Target, a DUF1684 domain-containing protein from Prauserella: MTTTTTIDSAFAGEWTGWHEARERELRDDYGWLSLTGLYWLDERARTFEGIPGAWSATPRAARVTAAGDEGLVVEDRLLDGTTQLSVREAGSALFATAGDLRLELLRRDGRYGLRVRDPRSPARRAFSGVPVFGPDPAWVVGARFVLYSPPHVVPAATAQPGLRRRQEIVGELRFDHEGTEYSLAATAGRGSALTVSFSDATSGSGTAAWRTLSVPRPRASRAVLDFNRAQNPPSAFTPYATCTRPPGGNVLPFAVEAGERAPR

Starting design, a helical minibinder of 85 residues: MEYTREEVERIIDEVEELTDEKLDKLSDILIEEAKNDSDRKLVRIAYIFEVYGKEVFVEIFLRYAEEDGFNLEKFERAVEKVKKL

Co-folded model of the target and the binder:
Amino acid sequence: MTTTTTIDSAFAGEWTGWHEARERELRDDYGWLSLTGLYWLDERARTFEGIPGAWSATPRAARVTAAGDEGLVVEDRLLDGTTQLSVREAGSALFATAGDLRLELLRRDGRYGLRVRDPRSPARRAFSGVPVFGPDPAWVVGARFVLYSPPHVVPAATAQPGLRRRQEIVGELRFDHEGTEYSLAATAGRGSALTVSFSDATSGSGTAAWRTLSVPRPRASRAVLDFNRAQNPPSAFTPYATCTRPPGGNVLPFAVEAGERAPR
Amino acid sequence: MEYTREEVERIIDEVEELTDEKLDKLSDILIEEAKNDSDRKLVRIAYIFEVYGKEVFVEIFLRYAEEDGFNLEKFERAVEKVKKL
Repeated sequence: MTTTTTIDSAFAGEWTGWHEARERELRDDYGWLSLTGLYWLDERARTFEGIPGAWSATPRAARVTAAGDEGLVVEDRLLDGTTQLSVREAGSALFATAGDLRLELLRRDGRYGLRVRDPRSPARRAFSGVPVFGPDPAWVVGARFVLYSPPHVVPAATAQPGLRRRQEIVGELRFDHEGTEYSLAATAGRGSALTVSFSDATSGSGTAAWRTLSVPRPRASRAVLDFNRAQNPPSAFTPYATCTRPPGGNVLPFAVEAGERAPR
Repeated sequence: MEYTREEVERIIDEVEELTDEKLDKLSDILIEEAKNDSDRKLVRIAYIFEVYGKEVFVEIFLRYAEEDGFNLEKFERAVEKVKKL
């Protein structure tokens, strides 16, 4: 006898553990929901409401000037004067604090940005969890990984209008869905894992404009796409994210009714 | 061909006694020896183990063993192979 309406209890338990950890990460005091501002810097020094210091940048470095009584702590030292800071292209660093604020320097398309994290963010206070599809073992899909040597470097749009980035495609994941083979381009993820960003038939109609998977390190050419763990990109939660959009071919023509649904 | 609940539970007992290393090998065998669409459930169980671990592997095996097209004989032979390792 096969039950068609009941999710297996151990499977649901492991997936729920993943989902709860995901929601804890999103609720972090200084996570994606804590973002309250993103300011692109140029050579003209500027001040920003609620943020100490006068901020400017050239292509080479960002600069900040503050008096000691403004309370800006840069790399564990109270700033009284001027300092320079840099990060590599596409990089970011949490380099400074001011009271409960965490200040992040990022570099995108040759420009320096100041991004502000505040645990009192309205978005964080309003967060009530992420809607999800019910987990289904059928959405654990085997794939074959094809390594690109060297990686393919392609231009990519981002969540910020007018901001472009470069993506390194390290390979592709090929899998079958209902008798048809599909392919998704992959980028390097955390550690040895891969990241896959994709849209599908649910995108923009119940799910975010795109979603991402973290794919465990392939065993030779063998990989697993667990669509039950598809996540909303940071840009689904905040207007201050700079995440890249999916590679152009990463569009699935069928509905992936698994993983996270659009945030409320 | 249907199996009795007792027969399926006996197979599960054997799988539950396997070390994680032998379960990993079992997964490799199921994937490598899959030859047709009827082997698809065996392959899915192996992929589920890679993500969700032994307890989920066993649970999904029990469900699939009750469904048409599950290849218990091929699964049993794979278990026999890993027990000898």

The site on the target combines a helix near the N-terminus, carrying D8, A10, F11 and E14, with strands carrying V140, G142, R222, V224 and D226. Neighboring loops add P137, A138 and R219. The starting binder lays helix 3 across the strands and helix 4 against the target's helix, while helix 2 approaches the arginines. All structures and outcomes here are computed predictions, and none is an experimental measurement.

## Round 1: positions 47 and 48

The binder mutations Y47→W/I48→F rank far worse than the starting design. Originally, Y47 lies against the target's G142, R222 and V224, and I48 rests on its V140. The variant cannot be placed reliably, so its contacts are unknown. Both replacements are larger and may crowd helix 3 against the strands, although their effects cannot be separated.

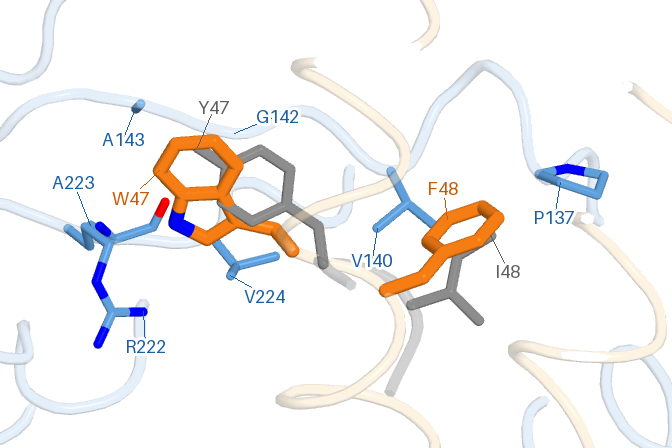
Y47→W/I48→F near target V140, G142, R222 and V224, with old side chains in gray, new ones in orange and target residues in blue. Throughout, dashed lines are the polar contacts of just the one model drawn; only those that persist from model to model count as bonds in the text.

## Round 2: positions 47, 48 and 59

For Y47→R/I48→V/E59→K, the predicted effect is strongly negative, and no dependable binding mode emerges. Arginine would bring positive charge beside the target's R222, and valine offers less surface to its V140. Lysine removes a glutamate that hydrogen-bonds to the target backbone at S9, A10 and F11. Any of these changes could contribute.

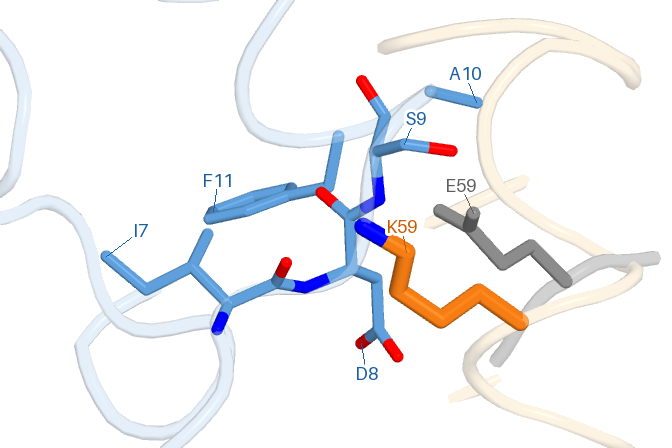
E59→K, laid onto the earlier pose, beside target D8, S9, A10 and F11.

## Round 3: positions 44, 52 and 59

The variant R44→I/Y52→V/E59→R is far inferior by the score, and its placement is uncertain. The binder's R44 normally hydrogen-bonds to the backbone of target P137 and A138. Its Y52 nestles among target F11, E14, W15 and R229 and hydrogen-bonds to D226. Isoleucine and valine cannot make those side-chain bonds, and arginine cannot accept hydrogen bonds as E59 does, so several anchors are probably lost together.

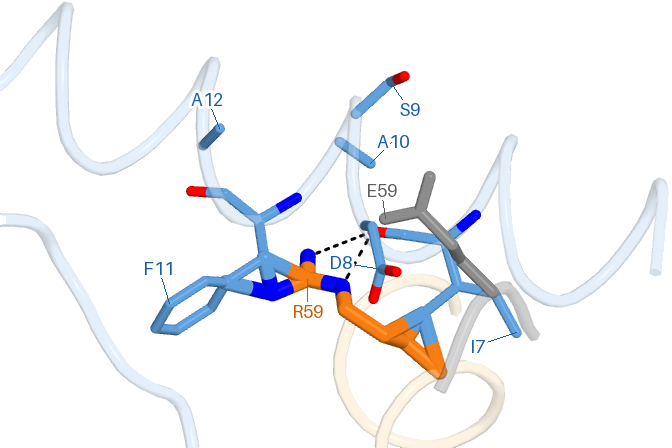
E59→R beside target D8, S9, A10 and F11.

## Round 4: positions 63 and 67

With R63→F/E67→D, the design ranks worse. The binder's R63 gives up a salt bridge to target D8, and the phenylalanine settles against target I7 and P137. Position 67 has no lasting contact in either form. Elsewhere, binder Y47 trades target V224 for A143, while binder R44 and Y52 lose their packing against A138 and F11, respectively. The new nonpolar contacts apparently do not repay these losses.

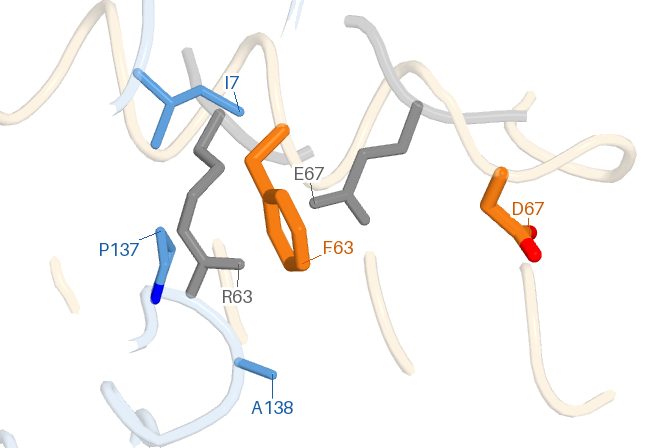
R63→F/E67→D near target I7, P137 and A138, with the old binder laid onto the new pose.

## Round 5: positions 50 and 63

The charge reversals E50→K/R63→E have a large negative predicted effect and leave the complex poorly defined. In the starting design, E50 pairs with the target's R219 and R222, and R63 with its D8. Each reversal would put like charges together, a plausible cause at either position.

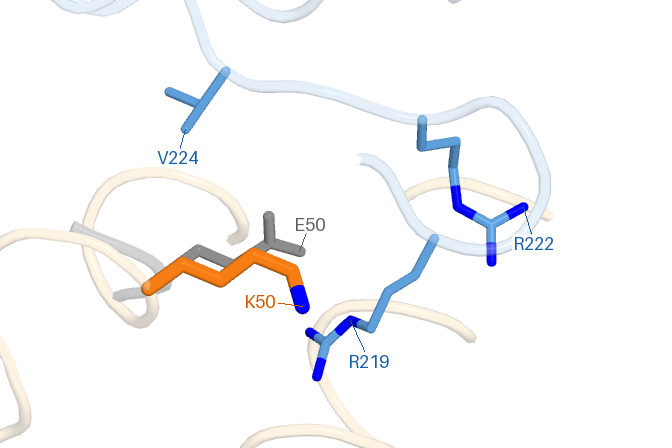
E50→K near target R219, R222 and V224.

## Round 6: positions 44 and 52

R44→V/Y52→R ranks far worse, with no trustworthy model of the complex. Valine lacks the reach and donor groups that R44 uses to meet the target backbone. Arginine at 52 might pair with the target's E14 or D226, but it removes the ring beside F11 and W15 and approaches the positive R229. Since both positions change, neither can be blamed alone.

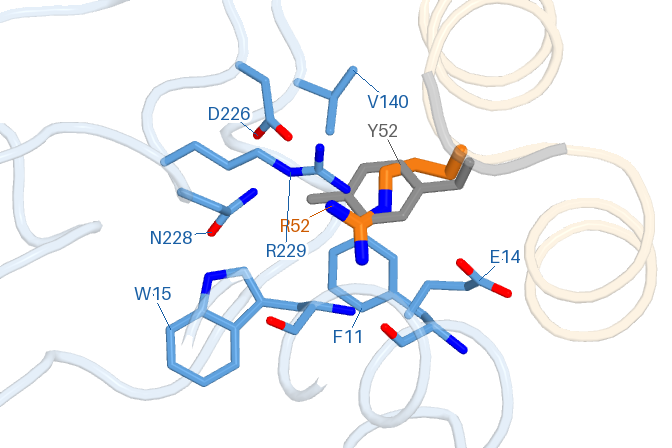
Y52→R, laid onto the earlier pose, among target F11, E14, W15, D226 and R229.

## Round 7: positions 50 and 59

By the score, E50→Q/E59→L is greatly inferior, and the binder finds no settled position. Glutamine keeps the shape of E50 without the charge that pairs with the target's arginines. Leucine cannot hydrogen-bond to the start of the target's helix as E59 does. Exposed backbone NH groups at a helix's first turn are natural partners for a carboxylate, so this may be the costlier loss.

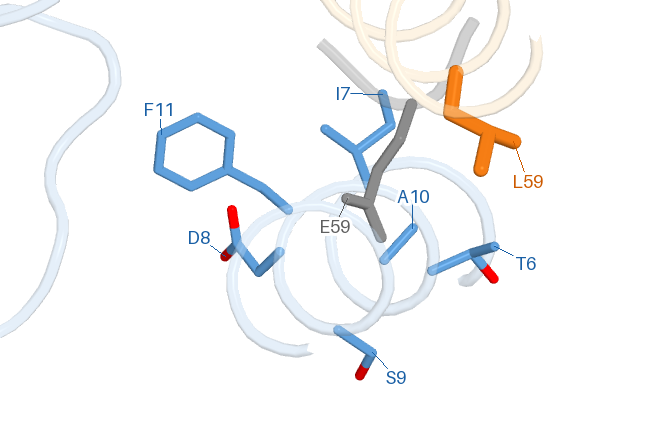
E59→L beside target D8, S9, A10 and F11.

## Round 8: positions 59 and 67

The predicted effect of E59→Q/E67→K is strongly negative, and the pose is unreliable. Because E67 has no regular contact with the target, suspicion falls mainly on position 59. Glutamine would relieve the repulsion between E59 and the target's D8, but a neutral amide usually caps a helix less well than a carboxylate. The cap seems to matter more than that repulsion.

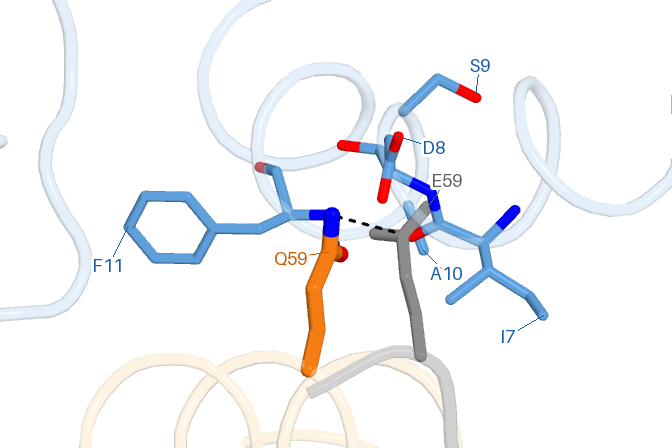
E59→Q beside target D8, S9, A10 and F11.

## Round 9: positions 27, 31 and 70

S27→I/I31→E/F70→I ranks better than the starting design, and all three mutations are carried forward. The target's R222, previously in nonpolar contact with I31, now forms a salt bridge with E31. It also rests against I27, where serine made no steady contact, and gains a hydrogen bond from binder Y47. Position 70 stays off the interface.

An arginine has a hydrocarbon stem and a charged tip, and this arrangement offers a partner for each. That probably explains the gain, though no mutation is tested alone.

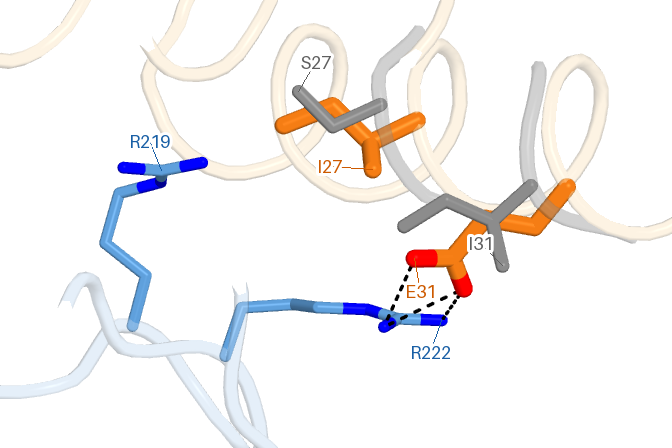
I31→E and S27→I near target R219 and R222, with the old binder laid onto the new pose.

## Round 10: positions 17 and 50

For E17→K/E50→M, the predicted effect is positive, and this becomes the best design so far. Position 17 makes no sustained target contact before or after. At 50, a salt bridge to target R219 disappears, while methionine keeps the contact with V224 and adds one with R222. Binder V51, Y52 and V56 lose their packing against target D226, W15 and E14, respectively.

A flexible, nonpolar side chain appears to suit the surface formed by valine and an arginine stem. Negative charge at 50 is therefore dispensable, at least with E31 present.

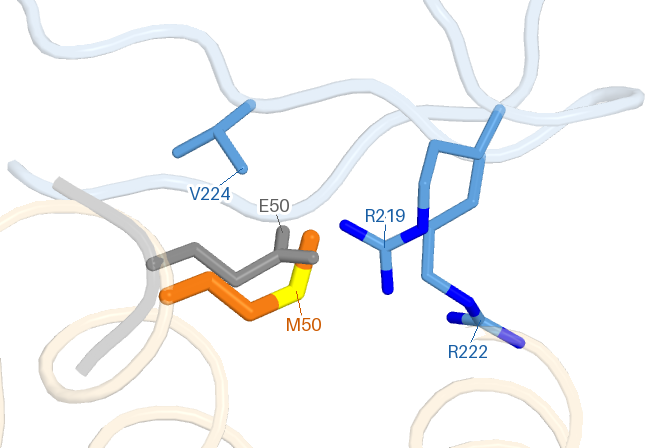
E50→M near target R219, R222 and V224.

## Round 11: positions 20, 23 and 24

D20→E/L23→A/D24→L ranks about level with the best design so far and is not retained. E20 forms a salt bridge with target R219, which D20 only leaned against, and A23 loses the leucine's glancing contact with it. L24 touches R219 but gives up the aspartate's salt bridges to R219 and R222. Binder M50 also loses contact with R222. Gains and losses may roughly cancel.

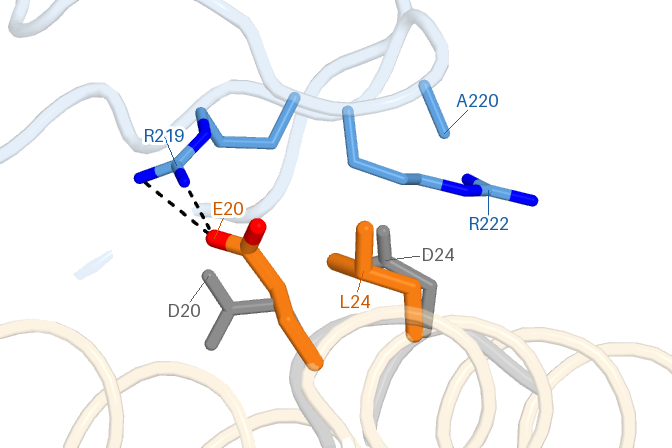
D24→L and D20→E near target R219, A220 and R222.

## Round 12: positions 27 and 47

The pair I27→V/Y47→G is far inferior by the score. V27 still meets the target's R222, but G47 only grazes V140 and V224, giving up the tyrosine's packing and its hydrogen bond to R222. Binder D24 shifts from target R219 toward A220 and S221. Glycine is the likelier cause, since it leaves a gap over the strands and tends to destabilize helices.

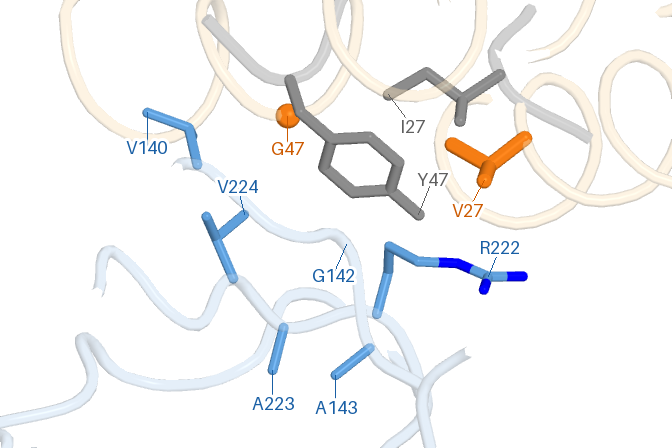
Y47→G/I27→V near target V140, G142, R222 and V224.

## Round 13: positions 31, 44 and 60

E31→S/R44→G/I60→N ranks far worse and yields no credible docked structure. The mutations remove the side chains that pair with target R222, lie against A138, and cover F11 and P137, respectively. Asparagine is a poor match for that last, nonpolar patch, but with changes in three helices the cause cannot be localized.

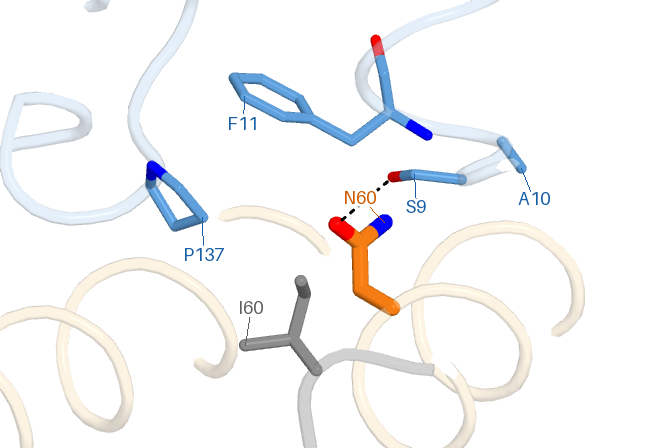
I60→N near target A10, F11 and P137.

## Round 14: positions 47 and 66

With Y47→D/E66→K, the design is superior by the score, and both mutations are kept. Aspartate preserves the tyrosine's contacts with target G142 and V224, hydrogen-bonds to the G142 backbone, and forms a salt bridge with R222. Position 66 does not engage the target in either form. On helix 2, binder D20 gains salt bridges to target R217 and R219, while binder D24 loses those to R219 and R222.

Position 47 thus does not need a ring. A short acid serving both the backbone and the arginine is the likely source of the gain.

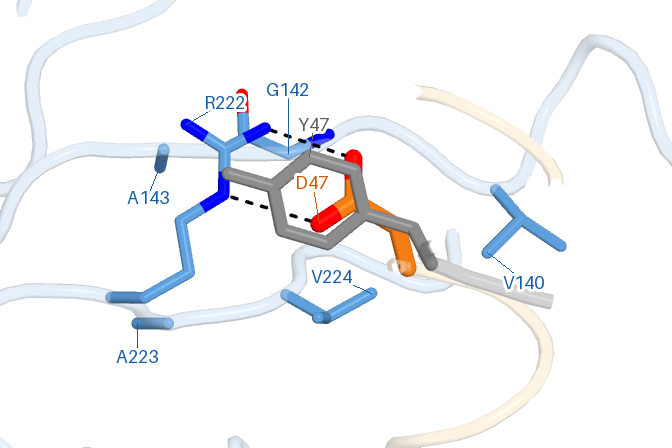
Y47→D near target V140, G142, R222 and V224.

## Round 15: positions 48 and 59

I48→L/E59→L has a strongly negative predicted effect, and the binder's position becomes uncertain. Leucine at 48 remains nonpolar but presents a different shape to target V140. At 59 it removes the hydrogen bond to the backbone of target A10. This agrees with the earlier replacements of E59, although position 48 may share responsibility.

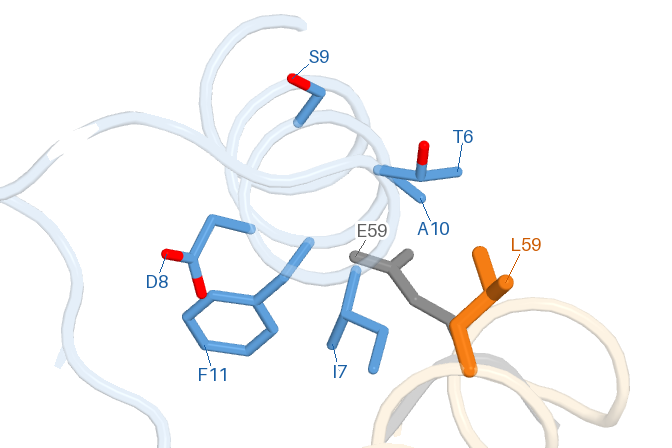
E59→L beside target S9, A10 and F11.

## Round 16: positions 47 and 48

D47→R/I48→L ranks far worse than the best design so far, without a reliable pose. Arginine would replace the salt bridge to target R222 with repulsion between like charges. Leucine again alters the side chain facing target V140, and its share of the loss is unknown.

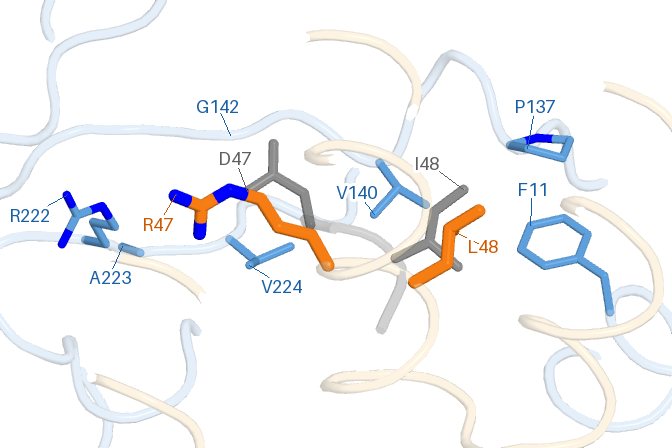
D47→R/I48→L near target V140, G142, R222 and V224.

## What the target wants

The best design overall comes from round 14 and carries E17→K/S27→I/I31→E/Y47→D/E50→M/E66→K/F70→I. It ranks far better than the start, and its interface is predicted with confidence.

Final sequence: MEYTREEVERIIDEVEKLTDEKLDKLIDILEEEAKNDSDRKLVRIADIFMVYGKEVFVEIFLRYAKEDGINLEKFERAVEKVKKL

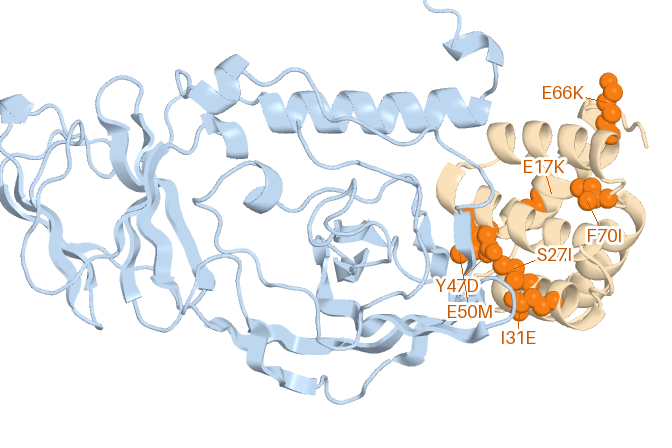
The whole final complex, with the target in pale blue, the binder in pale orange and side chains that differ from the start as orange spheres.

The predictions favor meeting the target's arginines with both acidic and nonpolar side chains. Binder E31 and D47 pair with target R222, while I27 and M50 lie against it. Along helix 2, binder D20 reaches target R217 and R219, and binder D24, D28 and E31 reach target R144.

They also favor keeping the binder's original anchors: R44 for the backbone of target A138 and V140, I48 for V140, Y52 for F11 and D226, E59 for the start of the target's helix, and I60 for F11 and P137. Every variant altering one of these ranks far worse, though always with other mutations present. The case is strongest for an acid at 59. Keeping R63 is also favored, while the changes at 17, 66 and 70 have no demonstrated role.

On the same computed evidence, a binder should avoid positive charge at 47 or 50, glycine or tryptophan at 47, reshaping the side chain at 48, and replacements that strip hydrogen-bonding partners from the target's exposed backbone.